# Fitting a minibinder to a helical face of a UPF0102 protein

The site on UPF0102 protein SAMN05421659_11636, from Bacillota, poses a problem of mixed chemistry. Along one helix, greasy side chains lie among amides and small alanines, with more hydrophobic residues on a nearby loop and strand. A binder must cover the nonpolar surface while accommodating polar groups that would otherwise bond to water.

Target sequence: MALNKRVIGAIWEQAAINYLKNIGYEILETNYRCRIGEIDIIAKDEEYFVFIEVKYRKTSFMGDPFDAINSKKQNTIRKTASYYLLCHNLGENTPCRFDAVGILGITITLIKDAF

Starting binder, 88 residues: NEERRKMLEKLPDKIVKVGEEAGGDDEDVKELMQLFISLLHNQPKLSDKDFKKEYKRIESKIKKLKKRFKKEKKERKKKEKKKKKKKQ

Predicted starting complex, target first:
Amino acid sequence: MALNKRVIGAIWEQAAINYLKNIGYEILETNYRCRIGEIDIIAKDEEYFVFIEVKYRKTSFMGDPFDAINSKKQNTIRKTASYYLLCHNLGENTPCRFDAVGILGITITLIKDAF
Amino acid sequence: NEERRKMLEKLPDKIVKVGEEAGGDDEDVKELMQLFISLLHNQPKLSDKDFKKEYKRIESKIKKLKKRFKKEKKERKKKEKKKKKKKQ
Repeated sequence: MALNKRVIGAIWEQAAINYLKNIGYEILETNYRCRIGEIDIIAKDEEYFVFIEVKYRKTSFMGDPFDAINSKKQNTIRKTASYYLLCHNLGENTPCRFDAVGILGITITLIKDAF
Repeated sequence: NEERRKMLEKLPDKIVKVGEEAGGDDEDVKELMQLFISLLHNQPKLSDKDFKKEYKRIESKIKKLKKRFKKEKKERKKKEKKKKKKKQ
């Protein structure tokens, strides 16, 4: 079971990237990591810097992929995003957004402004 | 296209099994993933004939990679045994 997560994660992360490109997002970084935390995908959607979490569930029995990200993880992602913006000399007025890509089986769904 | 959806749902597990045998990043596994993702997105534009052709292409590549990685796994085990003998 643990051995499958690396490969299955790679498949669906790339599927999310391809999906986002096809709807007009510009992919800036993948698997951004710093001392504060991690962000799966960082992209640009028009004027917005978008920080994206990818969640996968093989079947609906395993839960809804859009089940709420707990507040601690949300805060970590927000802090990580702030650090990214600071490192790129982007100010407090920079439009940004937090999206979620949920994958159930082979179905990909995007929620803009998910958290 | 319920039939196509059911066929496509079978591929991720097969790709995962092949990827596990790779033991790391492998360009052919990456290409296989891209072929699957491309088919997943493009299948509404394909005739049934072209869909089945691309699906068979993916299955053939899975089979070829399974054989390749099984052979490579055997060679790694032989090298590991040789290294252990030298350190004894």

All structures and effects described here come from computational prediction of the interface, not from measurement. Each step mutates the parent, the best design so far. Mutated positions always belong to the binder.

## Step 1: I15E and M33L

I15, in the binder's first helix, packs against target I11, while M33, in its second, covers target A10 and I11. The double mutant is predicted to be a far worse binder than the parent. It has no reliable pose. A charge beside target I11 is plausibly costly, though M33L may contribute.

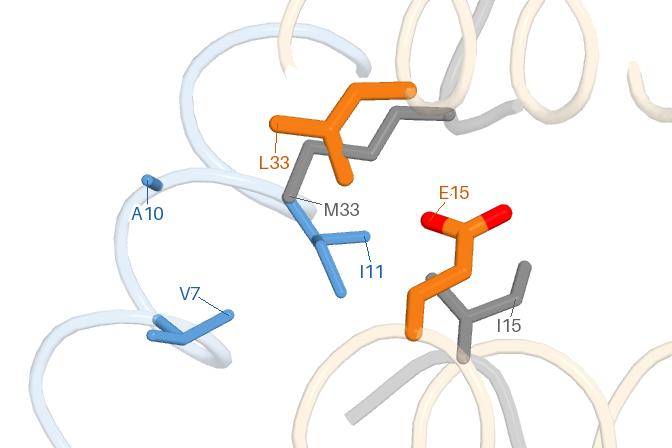
M33L and I15E near target V7, A10 and I11, with old side chains gray, new ones orange and target residues blue. Throughout, dashed lines are the polar contacts of just the one model drawn; the text follows the consensus of the predictions, so the two can differ.

## Step 2: G24L and K81G

G24, in a loop, only grazes target R6, and K81, in the third helix, has no lasting target contact. In the model, this form performs far better than the parent and replaces it. L24 packs against target R6, V7 and A10, although binder P12 loosens from target W12. Leucine probably covers surface that glycine leaves bare, but its effect is not separated from K81G.

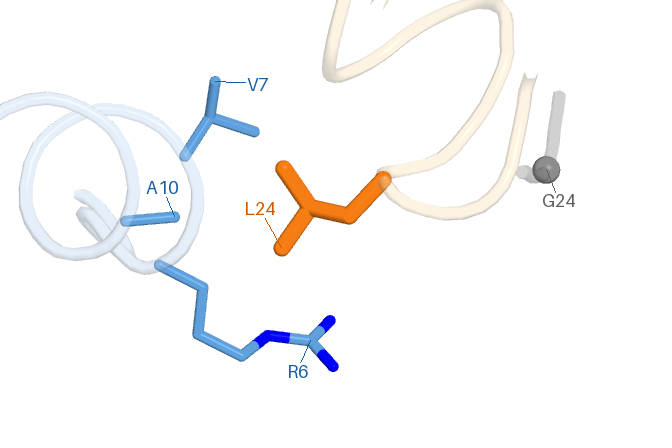
G24L beside target R6, V7 and A10, with the old binder laid onto the new pose.

## Step 3: L8M, L24I and I37Q

L8, in the first helix, touches target I106. L24 covers target R6, V7 and A10, and I37, in the second helix, lies on target Q14, A15 and N18. Predicted binding suffers greatly. M8 keeps its partner, I24 loses target R6, and Q37 hydrogen-bonds to target N18 and the I11 backbone. Those bonds may not repay the cost of taking an amide out of water.

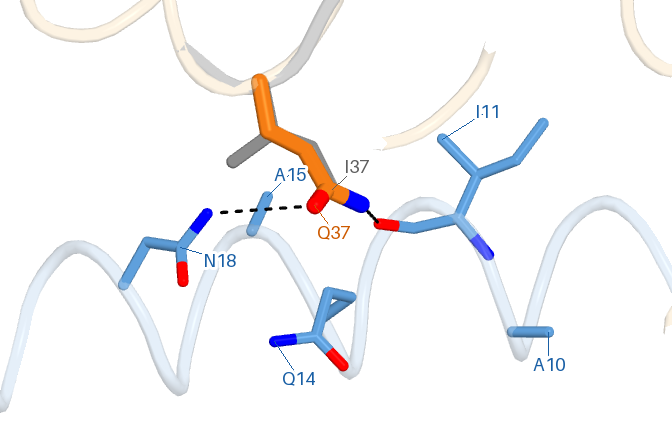
I37Q among target I11, Q14, A15 and N18.

## Step 4: P12D and L40R

P12, in the first helix, brushes target I8, I11 and W12. L40, in the second, rests on target W12 and I106. Once both mutations are made, the modelled interaction is severely undermined. No dependable pose emerges, perhaps because both put charges against nonpolar surface.

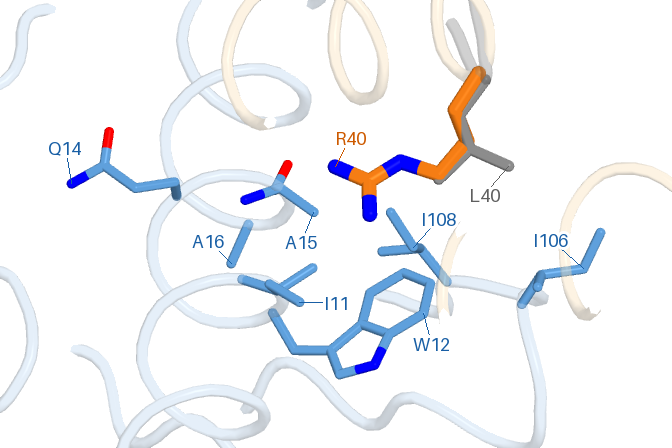
L40R near target W12, I106 and I108, with the variant laid onto the parent's pose.

## Step 5: L8M, I15M and H41N

L8 touches target I106, I15 touches target I11, and H41, in the second helix, packs against and hydrogen-bonds to target N22. Carrying these mutations, the binder is impaired in predicted binding. Both methionines keep the old contacts, but N41 scarcely reaches target N18 and N22, so lost contact there is a likely contributor.

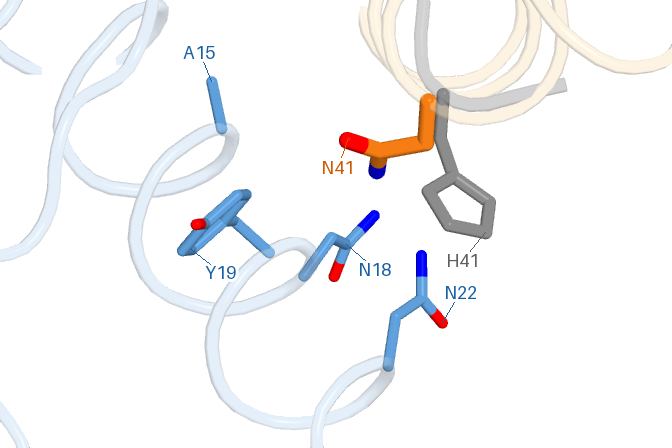
H41N beside target N18, Y19 and N22.

## Step 6: I37W and L40F

I37 lies on target Q14, A15 and N18, and L40 on target W12 and I106. The variant is expected to be a far worse binder than the parent. Its placement is uncertain, and two aromatic rings may be too bulky where the helices meet.

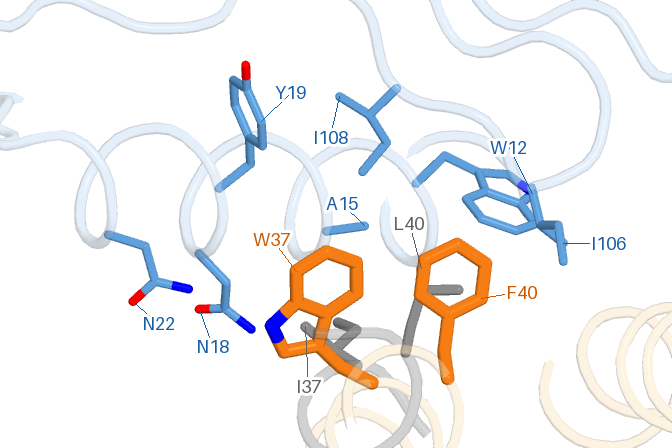
I37W and L40F near target W12, A15, N18 and I106.

## Step 7: R5K and L24A

R5, in the first helix, leans on target I106, while L24 spans target R6, V7 and A10. This form is predicted to perform worse than the parent. K5 keeps its contact, but A24 reaches only target V7, suggesting that a methyl group covers too little.

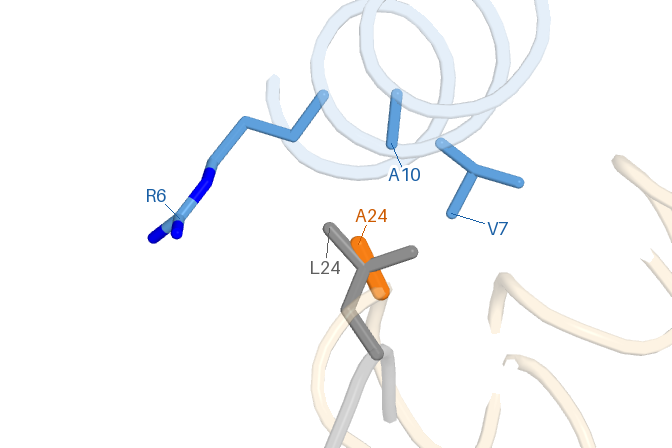
L24A beside target R6, V7 and A10.

## Step 8: M33I and K73N

M33 covers target A10 and I11, while K73, in the third helix, has no regular partner on the target. Computed binding is essentially unaffected, and the parent stays. I33 retains target I11 without A10, and N73 remains off the interface. The A10 contact thus seems dispensable here.

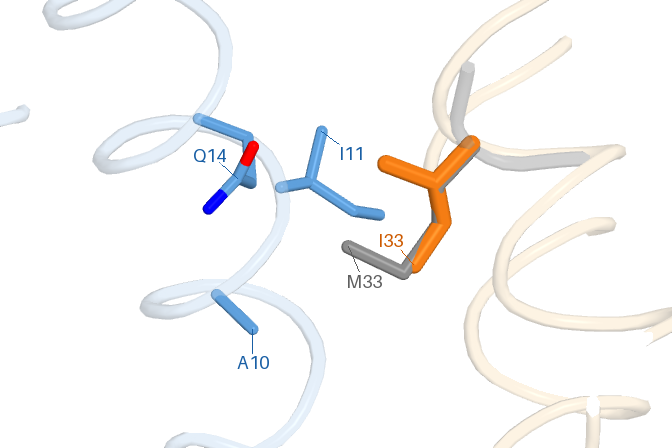
M33I near target A10, I11 and Q14.

## Step 9: I37M and L40K

I37 meets target Q14, A15 and N18, and L40 meets target W12 and I106. With both replaced, the predicted interaction is greatly weakened. The pose is unreliable. Lysine's charge probably suits this greasy patch poorly, although methionine may also fit badly.

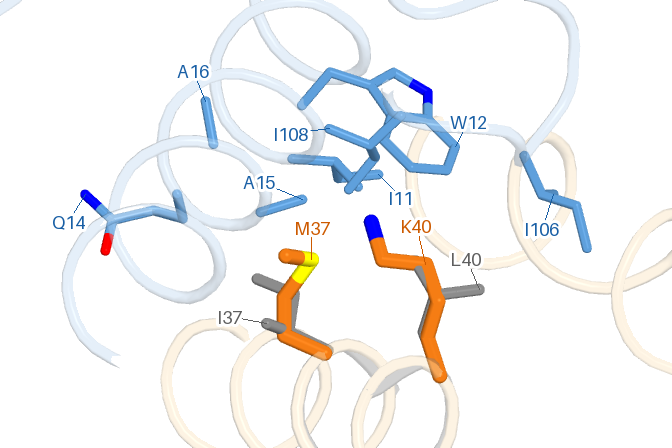
I37M and L40K near target W12, Q14, A15 and I106, with the variant laid onto the parent's pose.

## Step 10: L8F, E20M and L24I

L8 contacts target I106, E20 in the first helix skims target N4 and V7, and L24 covers target R6, V7 and A10. Carrying all three mutations, the binder is heavily impaired in modelled binding. No trustworthy pose shows why, but hydrophobic replacements alone evidently do not ensure a fit.

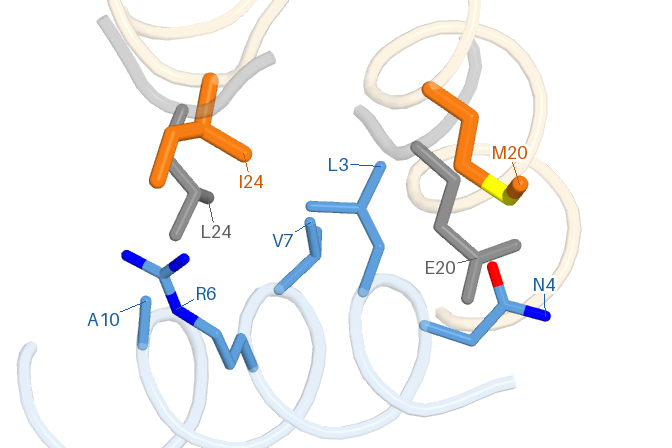
E20M and L24I near target N4, R6, V7 and A10.

## Step 11: L8G, E9K and I15F

L8 and its neighbor E9 both pack against target I106, and I15 against target I11. The variant is predicted to be a far worse binder than the parent. It finds no convincing pose. Glycine removes a side chain and can loosen a helix, but the charge reversal or the added ring could also be responsible.

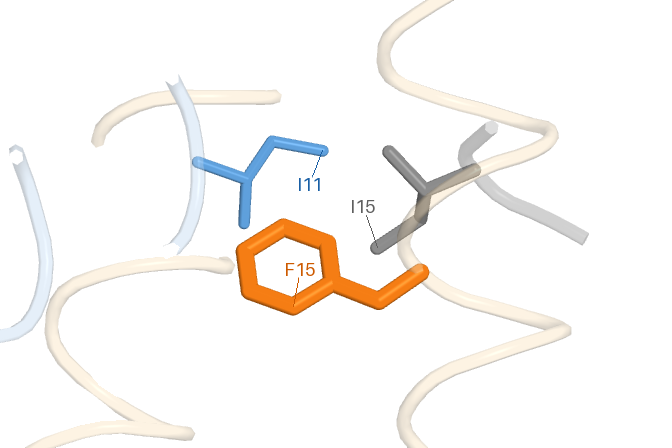
I15F beside target I11.

## Step 12: F69Y and K84L

F69 and K84, both in the third helix, make no sustained contact with the target. This form performs worse than the parent in the prediction. The new residues also stay off the interface, while binder H41 shifts its packing from target N22 to N18 and Y19. The contacts offer no clear explanation.

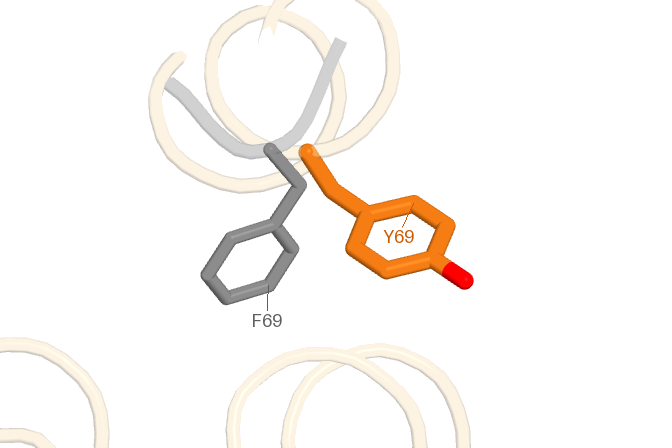
F69Y, with no target residue close enough to be drawn.

## Step 13: R5E, M33I and I37Y

R5 touches target I106, M33 covers target A10 and I11, and I37 lies on target Q14, A15 and N18. Expected binding suffers badly. The model cannot place the binder with confidence. Since M33I appears tolerated in step 8, suspicion falls on the bulky tyrosine or the charge reversal.

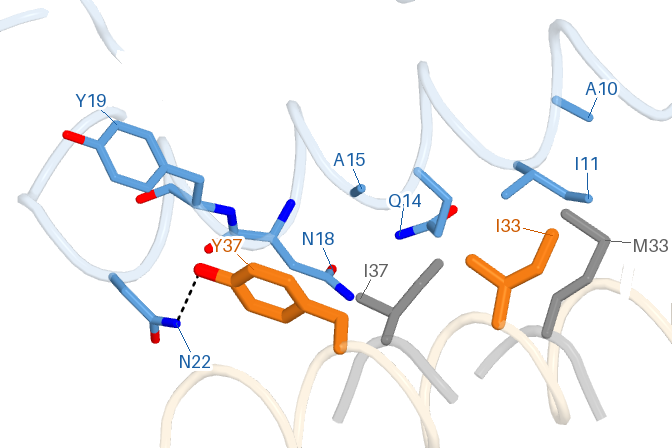
I37Y and M33I near target I11, Q14, A15 and N18.

## Step 14: L8K and F36V

L8 rests on target I106, and F36, in the second helix, on target I11 and W12. Once these mutations are made, the computed interaction is sharply undermined. No firm pose results. Valine may leave a gap where the ring sat, while lysine brings charge to a nonpolar contact.

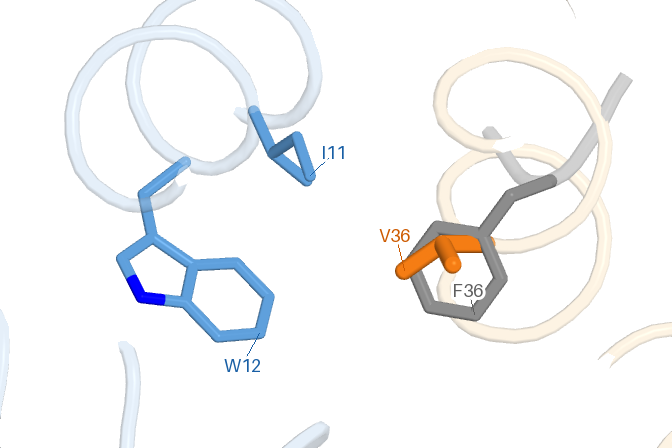
F36V beside target I11 and W12.

## Step 15: L8I, I15W and L40T

L8 packs against target I106, I15 against target I11, and L40 against target W12 and I106. Relative to the parent, this binder is greatly impaired in predicted binding. With the pose in doubt, crowding by tryptophan and poor coverage by threonine are only possibilities.

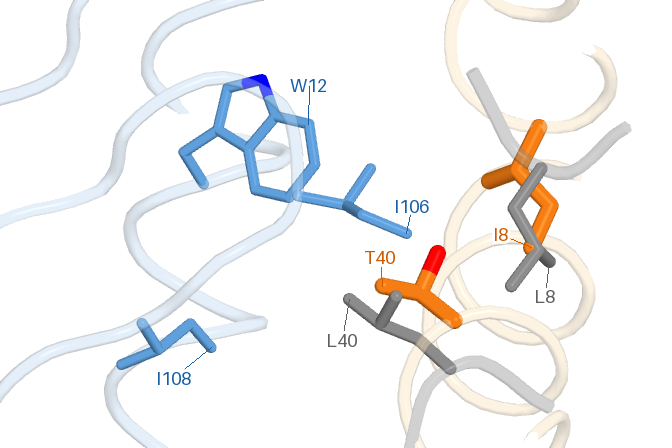
L40T and L8I near target W12, I106 and I108.

## Step 16: L24R and I37K

L24 covers target R6, V7 and A10, and I37 covers target Q14, A15 and N18. The variant is modelled as a far worse binder than the parent. It lacks a credible pose. Both mutations trade hydrophobic packing for positive charge, and target R6 may repel the new arginine.

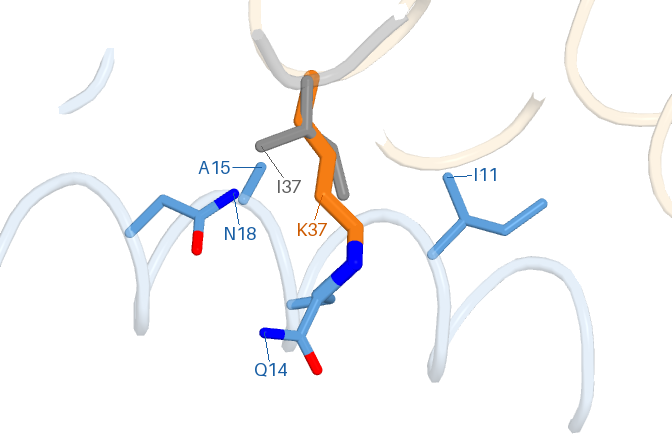
I37K near target I11, Q14, A15 and N18.

## Step 17: E20D and H41L

E20 lightly touches target N4 and V7, while H41 hydrogen-bonds to target N22. This form is predicted to perform better than the parent and takes its place. D20 packs against target N4, and L41 against target N18 and Y19. Leucine on the tyrosine ring may outweigh the lost hydrogen bond, though the shorter acid could share the credit.

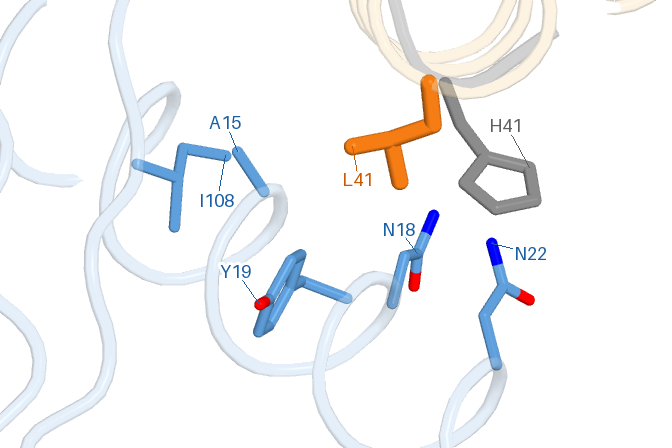
H41L beside target N18, Y19 and N22.

## Step 18: G19A, M33I and R57K

G19, in the first helix, grazes target V7. M33 covers target A10 and I11, and R57, in the third helix, has no stable target contact. Predicted binding improves, making this the parent. A19 still only grazes target V7, I33 keeps target I11, and K57 stays off the interface.

Binder P12 regains target W12, while binder R5, I15 and V16 lose their packing on target I106, I11 and N4, respectively. These shifts do not clearly explain the gain. Alanine may steady the helix, but no variant tests it alone.

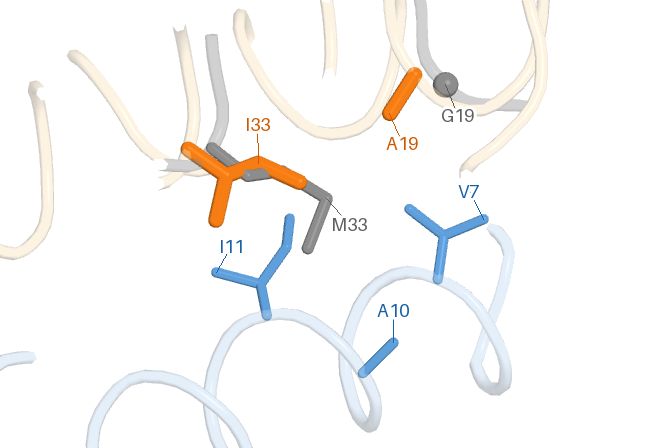
M33I and G19A near target V7, A10 and I11.

## Step 19: E9D and L24V

E9 packs against target I106, and L24 now against target V7 and A10. Once both are shortened, the modelled interaction is undermined. Yet D9 keeps its contact and V24 reaches target R6, V7 and A10. Binder R5 also gains packing on target I106 and a hydrogen bond to target T107, and binder Q34 meets target Q14. The contacts do not account for the loss.

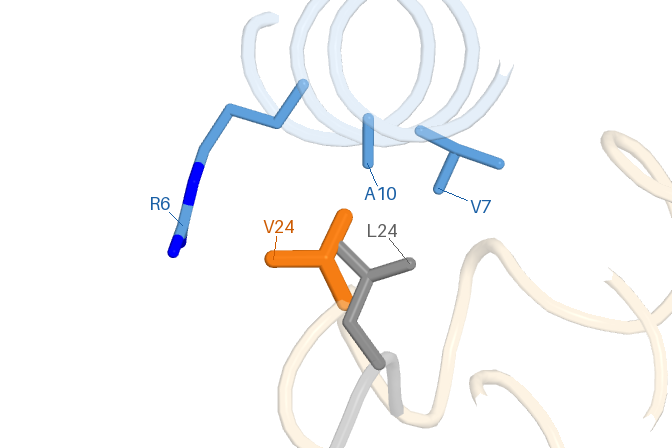
L24V beside target R6, V7 and A10.

## The final design

The best design comes from step 18 and carries G19A, E20D, G24L, M33I, H41L, R57K and K81G. It is predicted to bind far better than the starting design, with a confidently modelled interface.

Final sequence: NEERRKMLEKLPDKIVKVADEAGLDDEDVKELIQLFISLLLNQPKLSDKDFKKEYKKIESKIKKLKKRFKKEKKERKKKEGKKKKKKQ

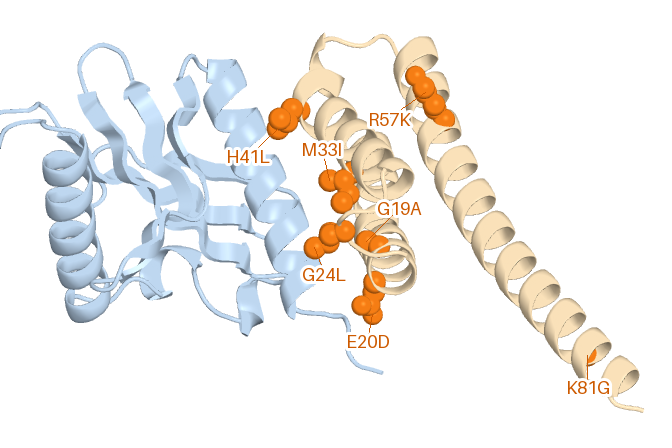
The whole final complex, with the target pale blue, the binder pale orange and side chains that differ from the start as orange spheres.

## What this target wants

The predictions favor a continuous hydrophobic face. Binder L8 and L40 cover target I106, while P12, F36 and L40 meet target W12. Binder V16 lies on target L3, V7 and I8, and I33 on target I11, where methionine also serves. Binder I37 fits against target Q14, A15 and N18. Leucine is favored at 24, over target V7 and A10, and at 41, over target N18 and Y19.

Polar residues complete the modelled interface: binder D13 forms a salt bridge with target K58, D20 hydrogen-bonds to target N4, and Q34 to target N18.

The predictions discourage charges at binder positions 8, 12, 15, 24, 37 and 40, aromatic bulk at 8, 15, 37 and 40, and smaller side chains at 24 and 36. Every variant replacing I37 or L40 fares far worse. Because mutations always come in groups, these preferences are inferences, but they point toward well-fitted nonpolar side chains over sheer size or extra contacts.